Client: How does an antibody grip a site on the transcription elongation factor Spt5 where greasy side chains lie among charges of both signs?

Target: MIVPIRVIIDREKIAMEYIEKEIKLRKLDISALLFLEDLKGYIFLEGEQEDINRAIYGAPHVRGIIKKPVDIKEIKRYLVKEKPSVELNIGDIIEILSGPFKGEKGRITRINEAKKELTIELLEAVVPIPLTISANIVRIVEKKKE

Starting Fv: VH: QVQLQQSDAELVKPGASVKISCKASGYPFSWYDEHWVKQKPEQGLEWIGYILPLDDDIKYNEKFKGKATLTADKSSSTAYMQLNSLTSEDSAVYFCKMRSYGYWGQGTTLTVSS VL: DIVMTQSQKFMSTSLGNRVSVTCKASQNIEKVLAWFQQKPGQSPKTLIYSASKRFSGVPDRFTGSGSGTDFTLTINNVQSEDLAEYFCQQNLDPPYTFGGGTKLEIK

Backbone model:
């Protein structure tokens, strides 16, 4: 079963480190420990309910447990690759955070590091339309494979 | 983008009930608590409660137990607050808010007059 | 209930100055605190969460600091549009209480 755990925003990884240590130390039957970037304030454990309860006991920043387990289908659309801490690269998928194209996603086709500008192609455009925007108004949604 | 659109201002009689809506878009509505906040002129902000649509977990400020009833409709991404047995003390602007720190609705002014 | 205190109800400053708005919690709330701005006739807007993290679209001149019981919102290079009331709120334990607010006037 998959159980959502409520965690203080931006403390998810700290909580996960503690829980991972407890799983290993106590040899708990937990098959997955997951953070989803699109569902901030949650971590997910897959395993036996009693073992999940033990894993989170005393964990820092845990605010509660969602008693009703969730099906994988309820979280599947939020599954994205963890955003890398590395710089922007050609082929990366980004989301525009401000301006007239706010909320649109595009693939980086060119990077001008001197001007801090990106050339992108919008993913949902019928015809490839190059757009040049500031690198400061984007966030990575998906890194290029490799 | 995240948006919380609240229902229009209400003018109601004492003793009546009112149901204020808060329609959410641009984020996973079911997964995040919707908070309700009261603001009277000169009195600042009071937290009323929250509802988590995912499992209908509801918390109330003790001051508002029996006054406010929180519900949510996941299919329409809309949270509701019903205020019962209205008096002039309930005249205020009411806000919905995504989580404890997220985006705010535009507010709904409630006027209770005889 | 955790009481949030903003000891200064009113502050006055000039354009370009630096101002600090303080907020005290009656008990340790770690860094689980948010700051909000409310301009006259408008709904509040989130400025800072987790004591020091800027919310989306908030200018760099707004910074938050503090931990435990003592928290500060600092506004650098004050602009005319910063005319507003500023509230803190603790988000650790319900009821999630607000500070009484600090009204910033700009001369």

Consultant: It has to cover the nonpolar patches without stranding charges. All structures and binding outcomes here are predictions, with no measurements behind them. H: and L: mark the antibody's heavy and light chains, each numbered sequentially; unprefixed residues are the target's.

Initially, H:W31 lies against P4, L39, Y42, F44 and their neighbours, and hydrogen-bonds to Y42 through its backbone. H:D33 and H:D57 pair with R6, and L:K53 with D10.

Client: What do H:R99K and L:Y49Q together do to predicted binding?

Consultant: Improvement. H:R99 in CDR-H3 rests on I9, and framework residue L:Y49 hydrogen-bonds to D10; neither replacement holds a steady contact. Those losses don't explain the gain, but this candidate becomes the incumbent.

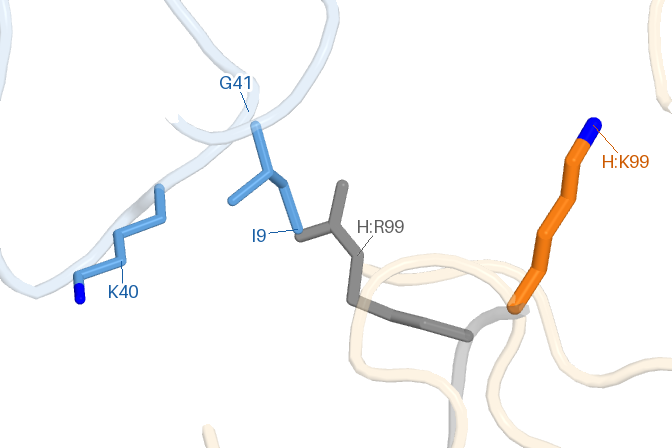
H:R99K near I9, K40 and G41, with the old side chain gray, the new one orange and target residues blue. The close-ups each come from a single predicted structure, whose polar contacts are dashed; only those that persist from model to model count as bonds in the text.

Client: If I try H:P28L, what do you anticipate?

Consultant: A predicted decline, so the incumbent stays. The CDR-H1 proline sits against L39 and Y78, while the leucine candidate has no reliable pose. Proline's compact, rigid ring may suit this spot.

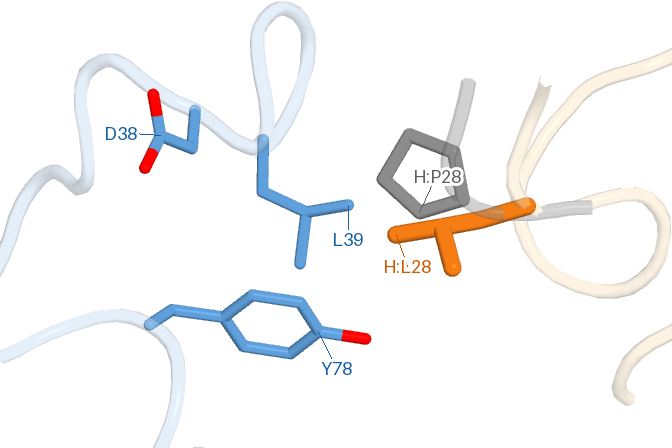
H:P28L beside D38, L39 and Y78.

Client: How would H:P28I with L:S50R change engagement?

Consultant: It weakens modelled engagement sharply, and both are dropped. Proline again gives way, CDR-L2 gains a bulky cation where serine has no steady contact, and the pose becomes uncertain. Their shares of the damage can't be separated.

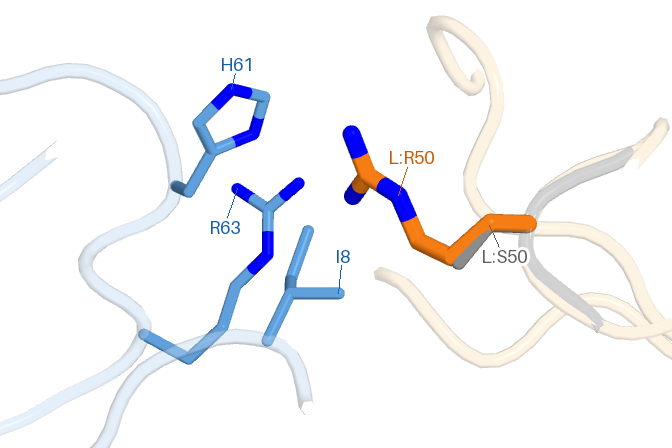
L:S50R overlaid on the earlier design's pose, near I8, H61 and R63.

Client: Your short verdict on L:F55H?

Consultant: Improvement, as computed, and it is kept. Neither ring at this CDR-L2 position steadily touches the target, and H:Y32 stops leaning on L39. The contacts leave the gain unexplained.

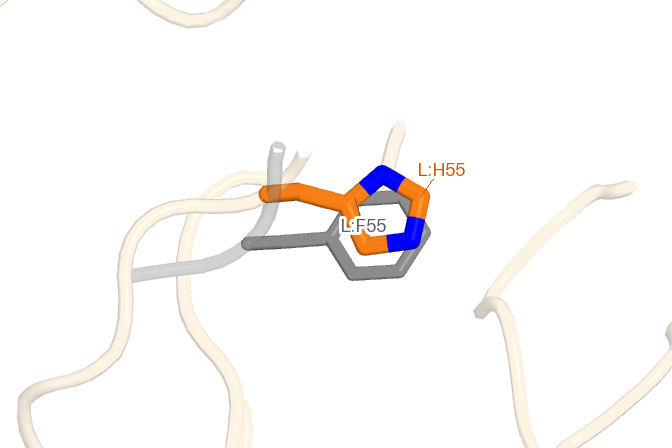
L:F55H, with no target residue close enough to draw.

Client: What would you expect from combining H:Y32F, H:S100A and H:Y101S?

Consultant: A decline in predicted binding, so none is kept. Phenylalanine lacks a hydroxyl and trades H:Y32's hydrogen bond to the K40 backbone for contact with L39. In CDR-H3, H:S100's faint touch on I9 and H:Y101's packing against K40 disappear. New contacts with R6, I8 and D10 apparently don't compensate.

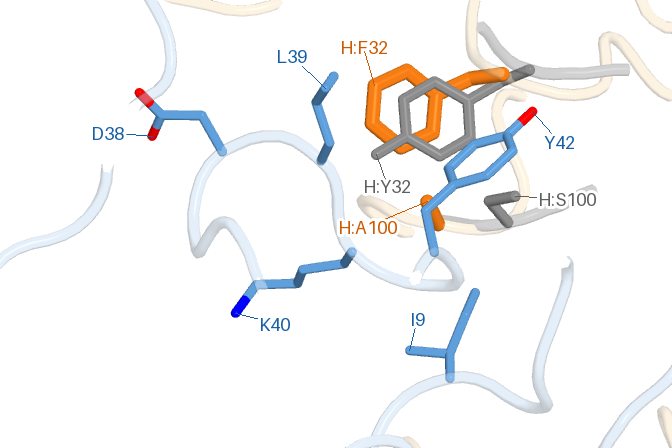
H:Y32F and H:S100A among I9, D38, L39, K40 and Y42.

Client: How does L:K31E affect engagement?

Consultant: It weakens it in the model, and the incumbent stands. The CDR-L1 lysine has no steady partner, whereas glutamate forms a salt bridge with R11. That favorable-looking pair doesn't account for the decline.

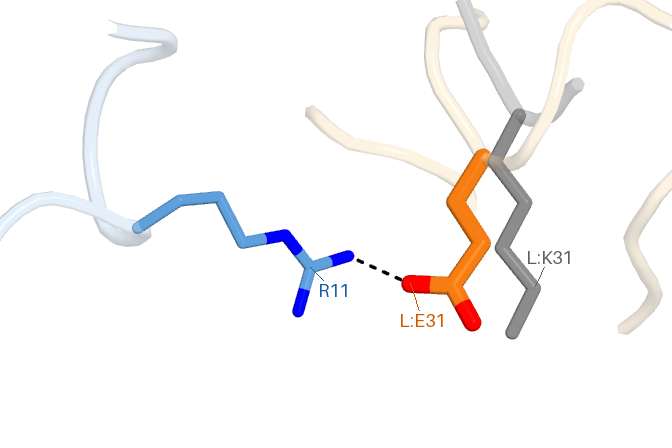
L:K31E next to R11.

Client: Briefly, what follows from H:L54D?

Consultant: A steep predicted decline, so leucine stays. It lies against I66 from CDR-H2, and with aspartate no dependable pose emerges. A carboxylate is probably a poor partner for that hydrocarbon side chain.

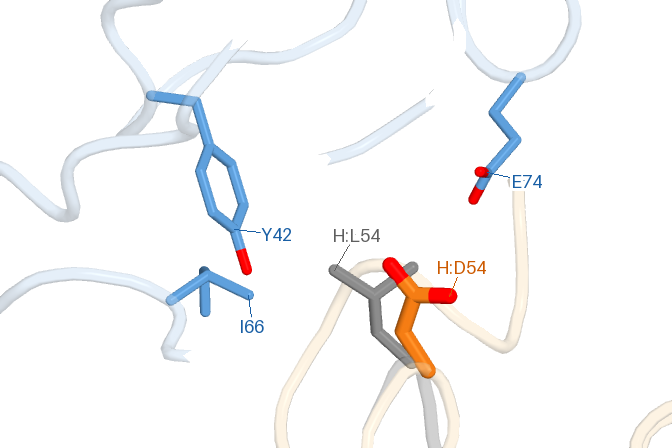
H:L54D overlaid on the earlier design's pose, near Y42, I66 and E74.

Client: What should I anticipate from H:Y101E?

Consultant: A computed decline, and it is set aside. Tyrosine packs against K40, but glutamate finds no steady contact despite its complementary charge. The ring's broad surface may matter more here.

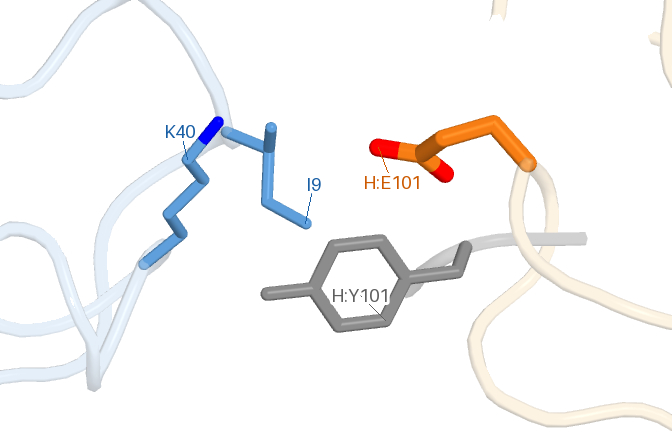
H:Y101E near I9 and K40.

Client: How would H:K99D, L:E30D and L:K31E together change engagement?

Consultant: They strengthen predicted engagement, giving a new incumbent. None of the outgoing residues has a steady contact. Now H:D99 meets I9, L:D30 grazes R11 and H61, and L:E31 pairs with R11. Contacts with R6 and I8 also appear, while H:Y101 leaves K40. Added negative charge may suit this arginine-rich surface, but L:K31E alone scores worse, so credit belongs to the set.

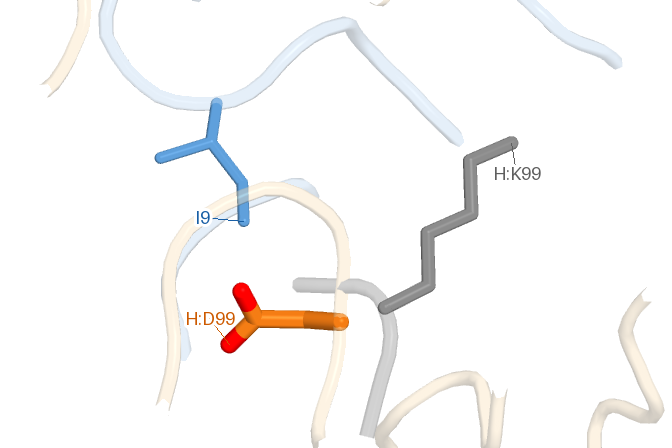
H:K99D beside I9.

Client: What is the brief verdict on H:Y101M with L:D30E?

Consultant: A large modelled decline, and neither is retained. Methionine loses the tyrosine's contact with I9, and glutamate loses the light touch on R11 and H61. The pose shifts, with H:W31 leaving I75 and H:D99 leaving I9. Losing the ring is a plausible cause, though not isolated here.

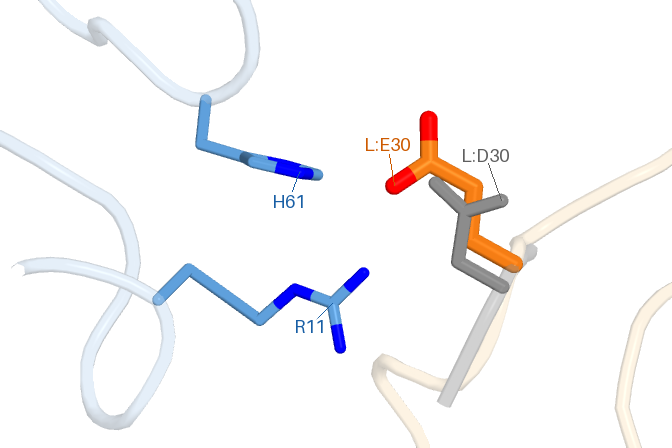
L:D30E near R11 and H61.

Client: Suppose I try H:L52E?

Consultant: Expect much weaker predicted binding, so the incumbent holds. This CDR-H2 leucine packs against R6, and the glutamate candidate can't be placed with confidence. R6 already has acidic partners, so it may need nonpolar cover more than another charge.

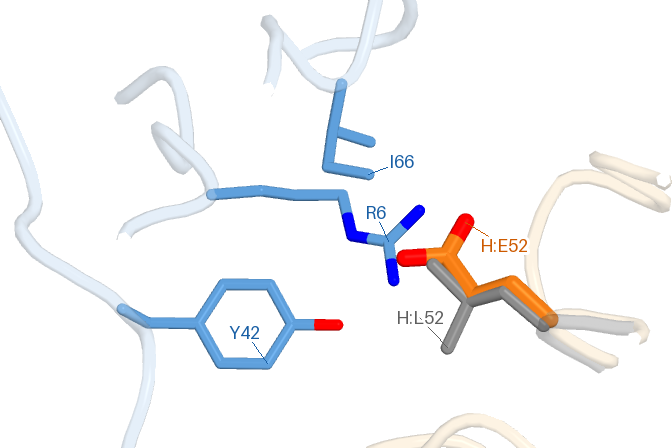
H:L52E overlaid on the earlier design's pose, near R6, Y42 and I66.

Client: What does H:D99E do to engagement?

Consultant: It leaves computed engagement essentially unchanged, and aspartate stays. Both acids rest on I9, which suggests the extra methylene is tolerated.

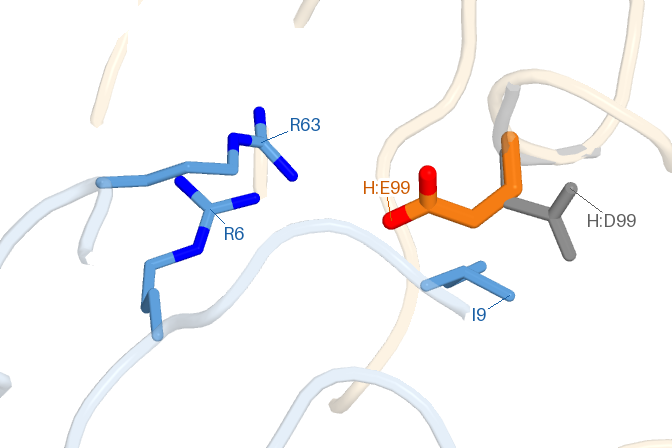
H:D99E with R6, I9 and R63.

Client: A verdict on H:S30I?

Consultant: Improvement, in the prediction, and it joins the incumbent. Neither serine nor isoleucine steadily contacts the target. An effect on CDR-H1 shape beside H:W31 is possible, but conjectural.

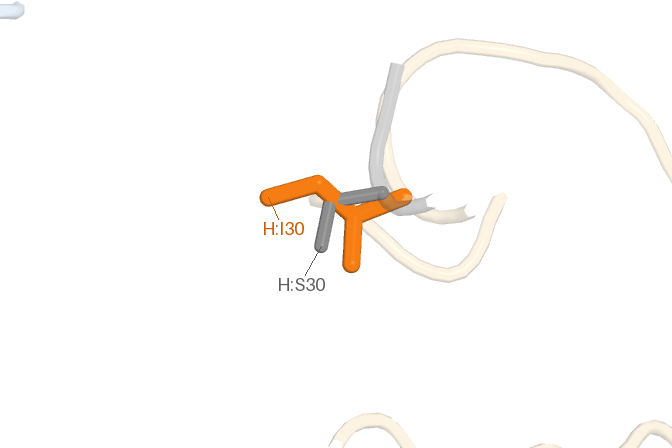
H:S30I, with no target residue within drawing range.

Client: What do you anticipate from H:Y32V, H:D56G and L:N91T together?

Consultant: Essentially no predicted change, so they aren't adopted. Valine gives up H:Y32's packing on K40 and its hydrogen bonds to the D38 and K40 backbones. The other positions lack steady contacts before and after. Either those bonds are dispensable or the companion substitutions offset their loss.

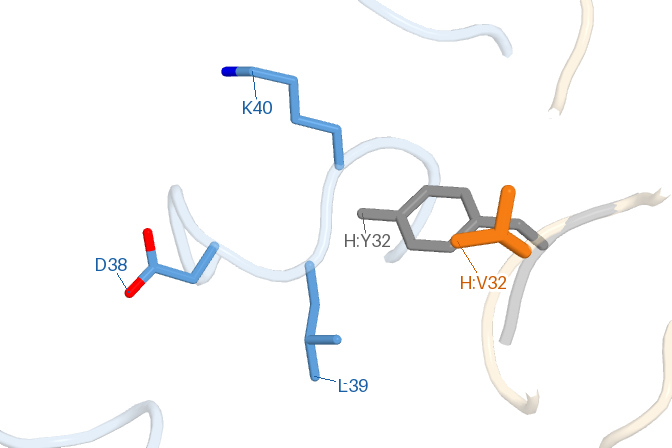
H:Y32V near D38, L39 and K40.

Client: Which design comes out best overall?

Consultant: The one carrying H:S30I, H:R99D, L:E30D, L:K31E, L:Y49Q and L:F55H. It is predicted to bind far better than the start, with moderate confidence in the interface.

Final Fv: VH: QVQLQQSDAELVKPGASVKISCKASGYPFIWYDEHWVKQKPEQGLEWIGYILPLDDDIKYNEKFKGKATLTADKSSSTAYMQLNSLTSEDSAVYFCKMDSYGYWGQGTTLTVSS VL: DIVMTQSQKFMSTSLGNRVSVTCKASQNIDEVLAWFQQKPGQSPKTLIQSASKRHSGVPDRFTGSGSGTDFTLTINNVQSEDLAEYFCQQNLDPPYTFGGGTKLEIK

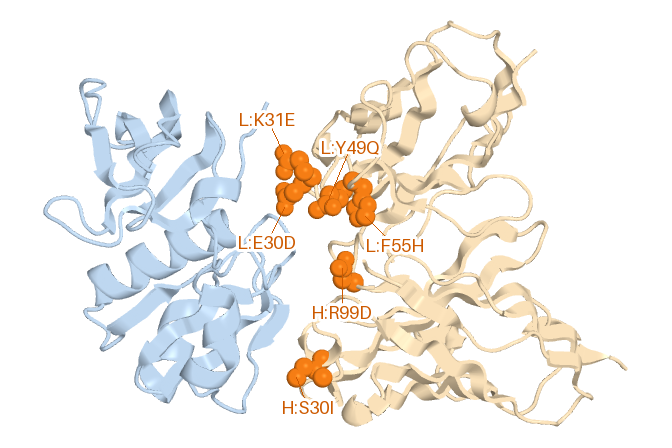
The whole final complex, with the target pale blue, the binder pale orange and side chains that differ from the start as orange spheres.

Client: So what does this target want from a binder?

Consultant: The predictions favor a nonpolar core bordered by acids. H:W31 covers the patch around Y42 and F44, though no candidate tests it. Beside it, they favor proline at H:28 against L39 and Y78, leucines at H:52 and H:54 against R6 and I66, and tyrosine at H:101 near I9.

Around that core, H:D33 pairs with R6 and R63, H:D57 with R6, and L:E31 with R11, while L:Q49, L:S50 and L:K53 meet D10. Either acid serves at H:99. Isoleucine at H:30 and histidine at L:55 are favored without any steady contact.

The predictions argue against swapping the proline for a larger aliphatic residue, putting acids at H:52, H:54 or H:101, and assuming that a new salt bridge alone is a gain.